The binder covered a largely helical surface of the target, an antitoxin Xre/MbcA/ParS-like toxin-binding domain-containing protein from Mycobacteriaceae. On that surface, leucine, valine, methionine and tryptophan side chains lay alongside charged and polar ones.

Target sequence: MSTHRVEYLASIFTRAQLARWIGVSPSQTSRWASGVERPGPAAAPALIDLEHVYSRARLVWGEEAARIWLESANAFLGGGRPLDVLLTDGPARVLEALDAEMWGGAA

Starting 75-residue minibinder: NRRRRLTPRQIAYLRAMLPDFEEVLERLKRRGNPGDEEIVEIAISIARRAIAEGRADIEQLRTTTRVYDRVDRNV

The two are predicted to dock like this:
């Protein structure tokens, strides 16, 4: 597991917000970002998924707007926030929402 | 008519994706995974053609991004 992923995500979402999203303490997130400790099997897949989805979202809107989009209620996702849908349903639905934005839905 | 004129935003999106596609292909070549290499090469070819012509079959482009999403970029 790359310590660069957590450091990168923390620079975008803050350590506190990332910790709340995953359900761990901010001190845990800081240890991951510094490389003192690696994310465990529950957190590592979520962090990988978030980095992937953000990498796509930043191509759609740019960095700041992508973060805001991930945190905002989304009609394509039934009113859920992409960030929350990512944890409950995995990345596929969130990536479909990004595809709809760029390619215009079902066509 | 399945082929549509792409907007400048859509063209810019494809251009921004190409370096990521090419990085994935290089990782697959290092692993020696010729099946996935071919799929990614086809996706790159579709994207490059769409950029050059300013037109594409949108469903073909959606398939291309689905291929990109399936390949692990972090290995």
């Amino acid at each position: 597991m790359s310590t660069h992923r957590v450091e990168y995500l923390a620079s975008i979402f803050t350590r506190a917000q990332l910790a709340r999203w995953i359900g761990v303490s901010p001190s845990q997130t800081s240890r991951w970002a510094s490389g003192v400790e690696r994310p465990g099997p529950a957190a590592a897949p979520a962090l990988i998924d978030l980095e992937h989805v953000y990498s796509r979202a930043r191509l759609v809107w740019g960095e700041e707007a992508a973060r805001i989009w991930l945190e905002s209620a989304n009609a394509f996702l039934g009113g859920g926030r992409p960030l929350d849908v990512l944890l409950t349903d995995g990345p596929a639905r969130v990536l479909e929402a990004l595809d709809a934005e760029m390619w215009g839905g079902a066509a | 008519n399945r082929r549509r004129r792409l907007t400048p935003r859509q063209i810019a999106y494809l251009r921004a994706m190409l370096p990521d596609f090419e990085e994935v292909l290089e990782r697959l070549k290092r692993r020696g995974n010729p099946g996935d290499e071919e799929i990614v090469e086809i996706a790159i070819s579709i994207a490059r053609r769409a950029i050059a012509e300013g037109r594409a079959d949108i469903e073909q482009l959606r398939t291309t991004t689905r291929v990109y999403d399936r390949v692990d970029r972090n290995v």

Every structure here, and every verdict on binding, was computed rather than measured.

On binder helix 1, R9 formed a salt bridge with target E101, Q10 hydrogen-bonded to the backbone of target M102, and Y13 lay across target L59, V60, M102 and W103. On binder helix 3, I58, L61 and R62 gathered around target W103, while D69 engaged target H52 and R56. This design was the first lead.

## Step 1: Position 16

I'd call A to N at position 16 neutral for predicted binding. Alanine only grazed target L59, and asparagine did the same, its amide finding no steady partner. Elsewhere, binder R73 lost contact with target H52. The starting design remained the current lead.

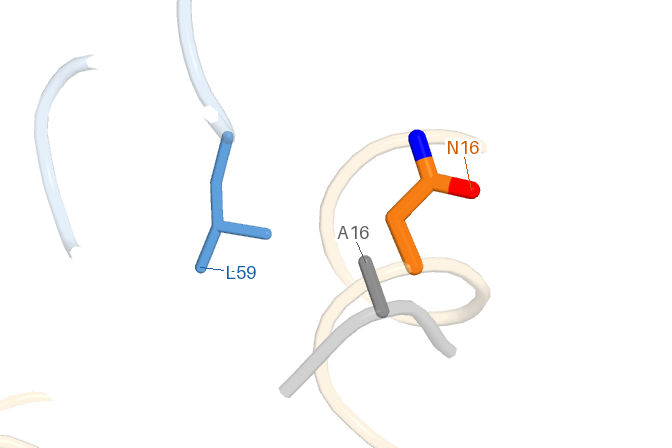
A to N at position 16 beside target L59, with the old side chain gray, the new one orange and the target blue. Throughout, dashed lines are the polar contacts of just the one model drawn; only those that persist from model to model count as bonds in the text.

## Step 2: Positions 13 and 69

Y to F at position 13 and D to I at position 69 left the modelled binder far less sticky toward the target. Both old side chains had made polar contacts with target R56, and the aspartate had also hydrogen-bonded to target H52. Neither replacement could supply those bonds, but the variant could not be placed reliably, and neither edit could be blamed alone. Both were dropped.

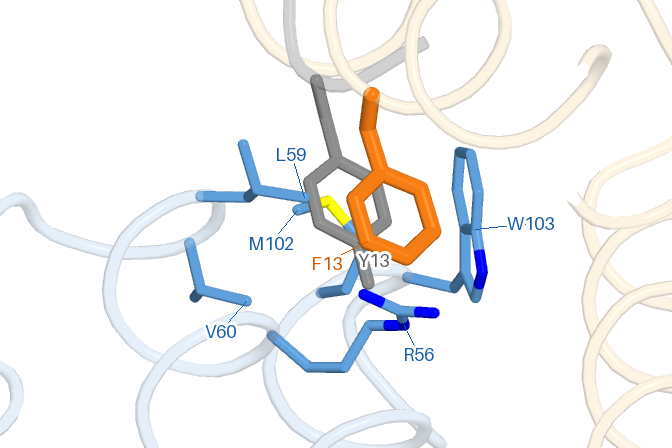
Y to F at position 13, with target R56, L59, V60, M102 and W103.

## Step 3: Positions 14, 20 and 59

With L to F at position 14, D to E at position 20 and E to Y at position 59, affinity in silico fell far below the current lead's. The leucine had rested against target W103, while the two acids had only brushed target R58 and A107, respectively. All three replacements were larger, but no trustworthy complex emerged to show whether crowding mattered. None was kept.

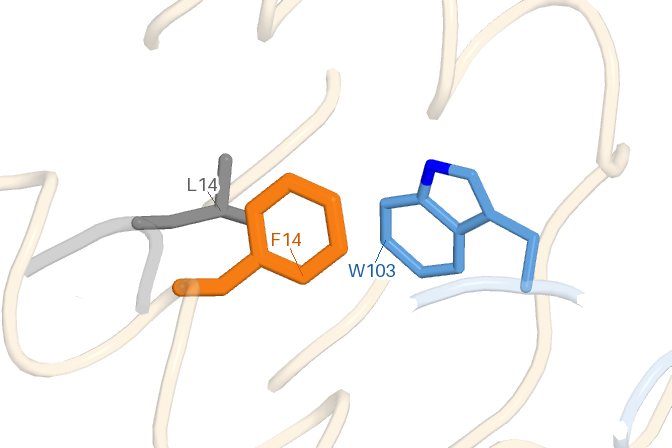
L to F at position 14, beside target W103.

## Step 4: Positions 59, 68 and 74

As far as predicted binding went, E to D at position 59, Y to G at position 68 and N to F at position 74 were detrimental, and they were discarded. Of the old residues, only Y68 had real contact, against target R56. Glycine removed that ring and may have loosened helix 3, although the binder's placement was too uncertain to tell.

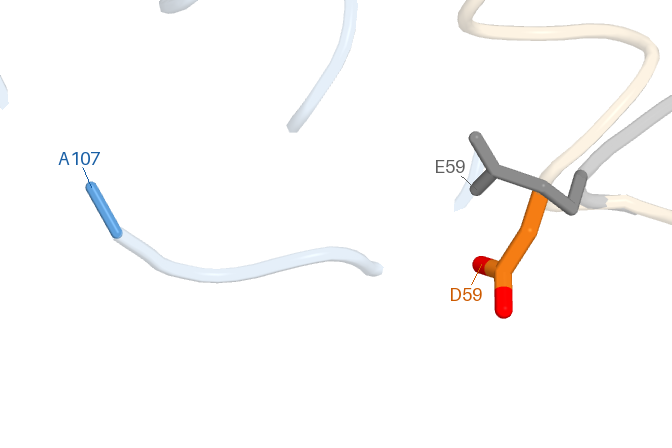
E to D at position 59, near target A107.

## Step 5: Positions 65, 68 and 73

I'd rate T to L at position 65, Y to W at position 68 and R to Y at position 73 a draw for expected binding. Leucine settled against target W103, which threonine had only skimmed, and tryptophan preserved the contact with target R56. The new tyrosine still touched target H52 and added a hydrogen bond to target D49. Binder D20 and D72 gained salt bridges to target R56, while binder Y13 lost its hydrogen bond there. These new contacts brought no net advantage, and the current lead stood.

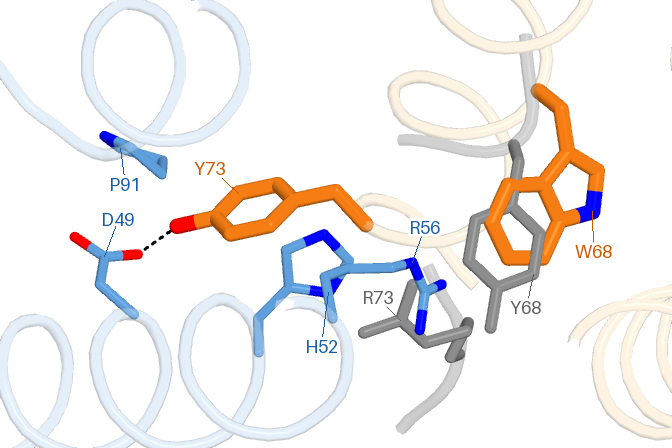
R to Y at position 73 and Y to W at position 68 near target D49, H52 and R56, with the old binder laid onto the new pose.

## Step 6: Positions 62 and 74

R to E at position 62 and N to V at position 74 weakened the binder's predicted grip and were not retained. Arginine had leaned on target W103, whereas asparagine had no steady partner. A shorter, negative side chain may have suited the neighbourhood of target D99 poorly, but there was no dependable structure to confirm it.

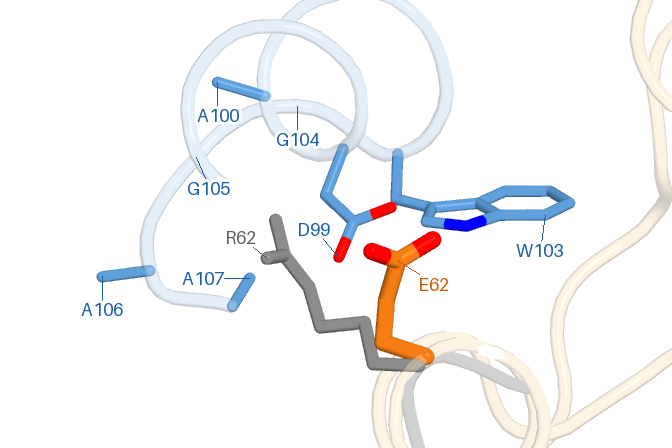
R to E at position 62 near target D99 and W103, with the variant laid onto the earlier design's pose.

## Step 7: Positions 16, 62 and 75

With A to R at position 16, R to K at position 62 and V to L at position 75, computed affinity improved greatly. Unlike alanine, arginine was long enough to lie against target L59 and hydrogen-bond to its backbone. Lysine kept the contact with target W103 and added one with the acidic target D99. Position 75 stayed unengaged, and binder R9 lost its bond to the backbone of target V60. The new contacts plausibly explained the gain, though no edit was isolated. This variant became the current lead.

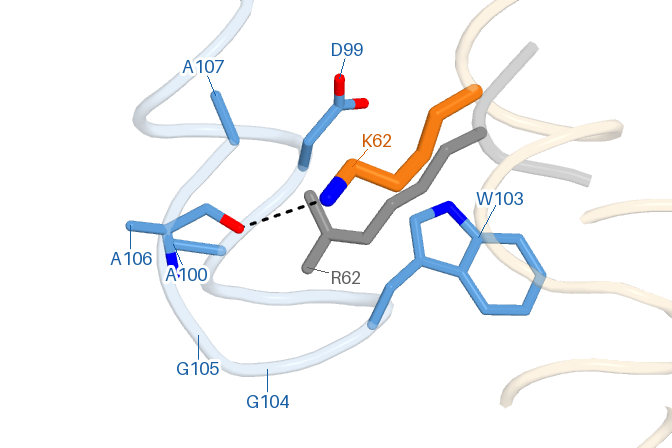
R to K at position 62, with target D99, W103 and their neighbours.

## Step 8: Position 34

For modelled binding, P to R at position 34 was harmful. Neither residue at this helix 2 site made steady contact with the target, so the contacts did not explain the decline. Proline stayed.

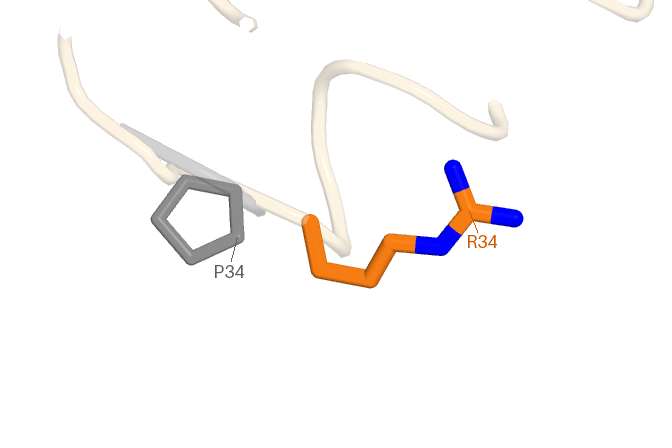
P to R at position 34, with no target residue near enough to draw.

## Step 9: Positions 16, 62 and 72

I'd call R to F at position 16, K to H at position 62 and D to Y at position 72 a heavy loser for predicted binding. Arginine had bonded to the backbone of target L59, lysine had touched target D99 and W103, and aspartate had made polar contacts with target H52 and R56. Trading three charged side chains for rings may have disrupted these together, and no credible binding arrangement emerged. The current lead held.

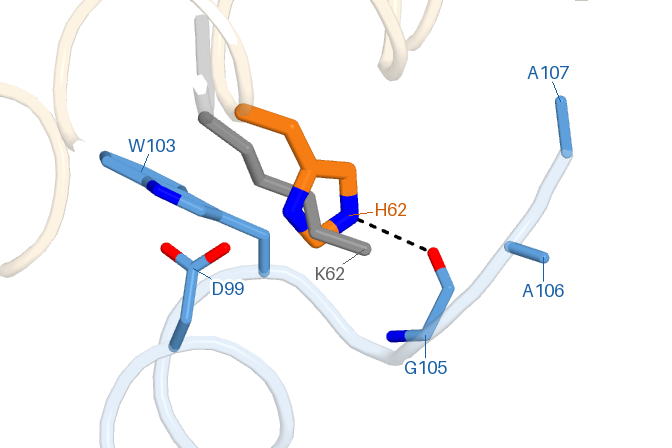
K to H at position 62, near target D99 and W103.

## Step 10: Positions 9 and 10

In the model, R to K at position 9 and Q to W at position 10 rendered the binder far less sticky, and the pair was dropped. Lysine retained the salt bridge to target E101, but tryptophan lacked glutamine's hydrogen bond to the backbone of target M102. The binder shifted, bringing its Y68 onto target L59 but taking its Y13, L14 and L61 off target W103. The bulky new ring may have disturbed that cluster.

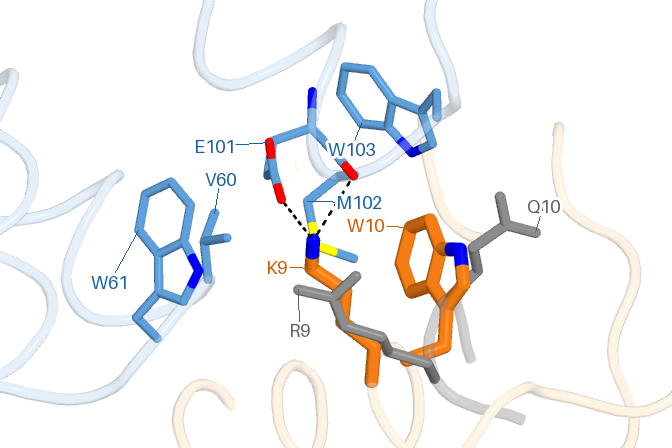
R to K at position 9 and Q to W at position 10, near target E101, M102 and W103.

## Step 11: Position 72

In silico, D to F at position 72 raised affinity above the current lead's. Phenylalanine gave up aspartate's hydrogen bond to target H52 and salt bridge to target R56, lying against target E51 and H52 instead. The binder shifted so that its T65 and D69 pressed on target R56 and its Y68 on target L59, while its R9, L14 and K62 lost contacts with target M102, W103 and D99, respectively. The broad ring and new seating apparently outweighed the losses. The edit was carried forward.

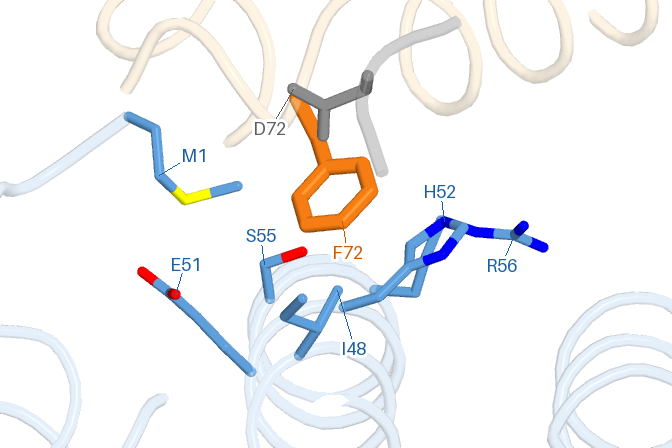
D to F at position 72, near target E51, H52, S55 and R56.

## Step 12: Positions 72 and 75

As for expected binding, F to L at position 72 and L to F at position 75 were strongly detrimental. Leucine lost the ring's contacts with target E51 and H52 and merely grazed target S55, while position 75 still had no steady partner. This suggested that hydrophobicity alone was insufficient at position 72, although the second edit could have contributed. Neither was kept.

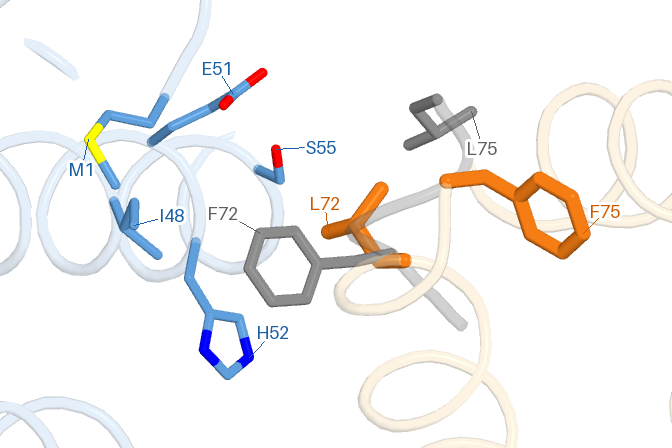
F to L at position 72 and L to F at position 75, with target E51, H52 and S55.

## Step 13: Position 65

I'd count T to V at position 65 as a loss for predicted binding. Valine, with a methyl in place of the hydroxyl, still touched target R56, but binder D69 stopped packing against that arginine. Binder R9 and Y13 gained contacts, so the contacts offered no clean explanation. Threonine stayed.

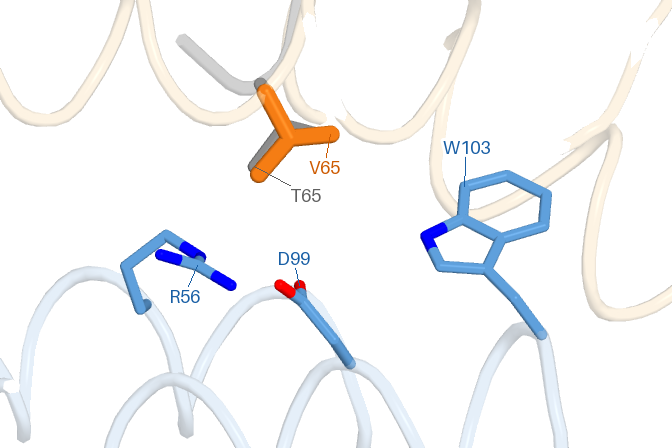
T to V at position 65, with target R56, D99 and W103.

## Step 14: Positions 13, 17 and 62

Y to W at position 13, M to V at position 17 and K to M at position 62 greatly loosened the binder's modelled hold. Tryptophan lost tyrosine's contact with target V60, and the shorter valine no longer reached target L59, though the new methionine still met target W103. Binder R9 lost its salt bridge and binder R16 its backbone bond. Helix 1 seemed to fit less well, despite added contacts from helix 3, and the current lead remained.

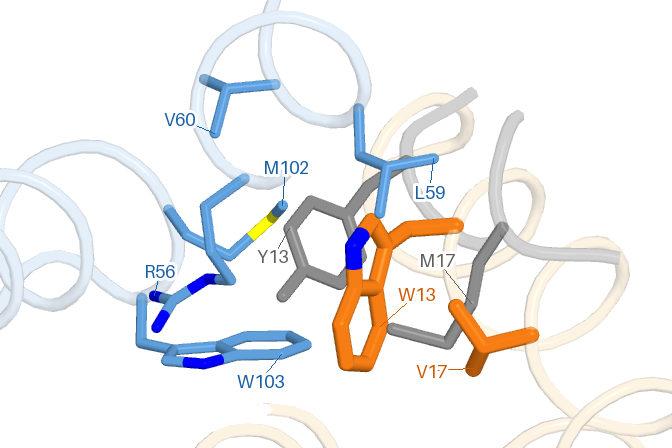
Y to W at position 13 and M to V at position 17, near target L59, V60, M102 and W103.

## Step 15: Position 64

With T to A at position 64, computed affinity declined, so the edit was dropped. Neither residue touched the target steadily, and binder R9, Y13 and L14 actually gained contacts, leaving the result unexplained.

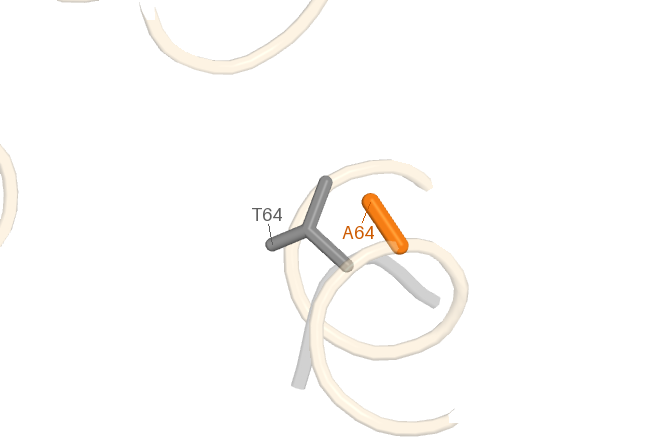
T to A at position 64, with the old binder laid onto the new pose and no target residue close enough to draw.

## Step 16: Positions 9 and 13

As far as predicted binding went, R to K at position 9 and Y to F at position 13 were beneficial. Lysine kept the salt bridge to target E101 and added packing against target W61 and M102. Phenylalanine covered the same nonpolar patch as tyrosine, whose hydroxyl had made no steady bond to the target in the current lead. Both edits were carried forward. Each had appeared in a much poorer combination, in steps 10 and 2, a reminder that a group's outcome need not apply to each member.

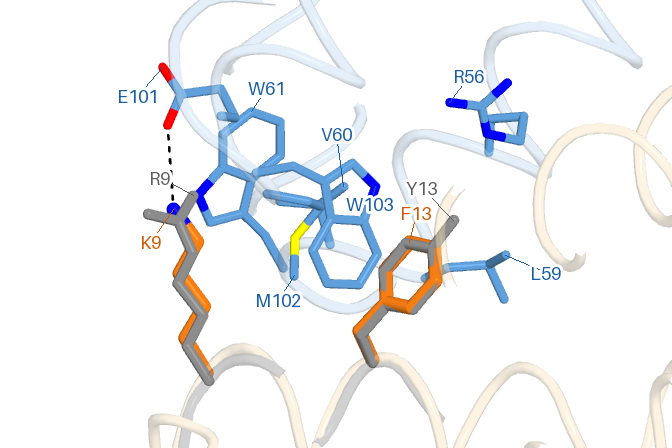
Y to F at position 13 and R to K at position 9, near target L59, V60, W61, E101, M102 and W103.

## Step 17: Position 13

I'd call F to Q at position 13 a loser for modelled binding. Glutamine hydrogen-bonded to the backbone of target M102 but gave up target L59 and W103. Despite some gains elsewhere, binder Q10 lost its own bond to that backbone, and binder K9 lost its salt bridge. A narrow polar side chain probably covered this greasy patch less well. Phenylalanine stayed.

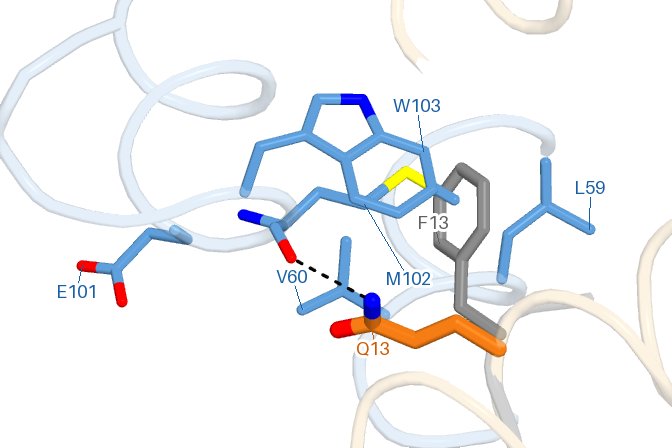
F to Q at position 13, with target L59, V60, E101, M102 and W103.

## Step 18: Positions 13 and 69

F to H at position 13 and D to L at position 69 were predicted to make the binder far less sticky, and were discarded. Histidine offered the nonpolar patch a smaller, more polar ring, and leucine could not reproduce aspartate's bonds to target H52 and R56. Either could have mattered, and the binder could not be positioned with confidence.

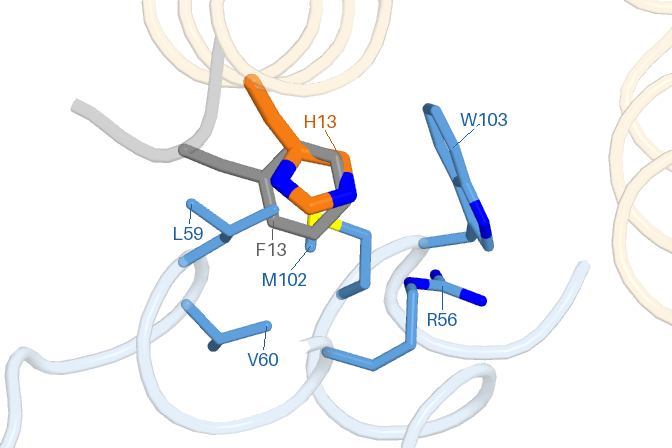
F to H at position 13, with target R56, L59, V60, M102 and W103.

## What the target wanted

The best design came from step 16. It carried K9, F13, R16, K62, F72 and L75, had a confidently modelled interface, and was predicted to bind far better than the start.

Final sequence: NRRRRLTPKQIAFLRRMLPDFEEVLERLKRRGNPGDEEIVEIAISIARRAIAEGRADIEQLKTTTRVYDRVFRNL

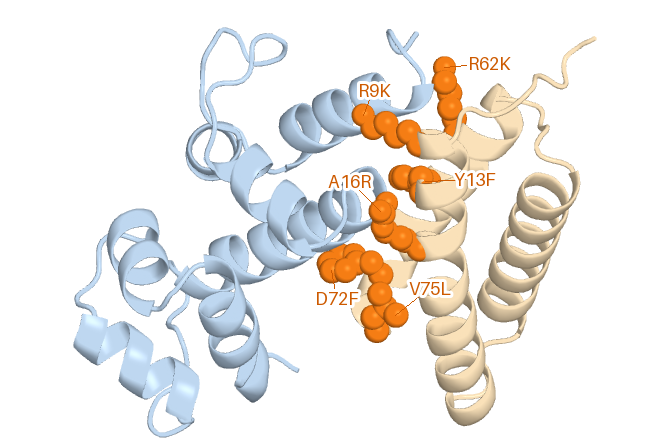
The final complex, with the target pale blue, the binder pale orange and the side chains that differ from the start as orange spheres.

On binder helix 1, the predictions favored a phenyl ring at position 13, spanning target L59, V60, M102 and W103, with binder M17 also reaching target L59. Polar side chains flanked it: binder K9 paired with target E101 and binder D20 with target R58, while binder Q10 and R16 hydrogen-bonded to the target's backbone.

On helix 3, they favored the aliphatic surfaces of I58, L61 and K62 around target W103, threonine at position 65 and an aromatic ring at 68 against target R56, aspartate at 69 bridging target H52 and R56, and phenylalanine at 72 against target H52.

The predictions argued against glutamine at position 13, valine at 65 and, without any direct contact, arginine at 34 and alanine at 64. With less certainty, because they were tried only in combinations, they also disfavored tryptophan at 10 or 13, an acid at 62, glycine at 68, leucine at 72 and nonpolar replacements for the aspartate at 69.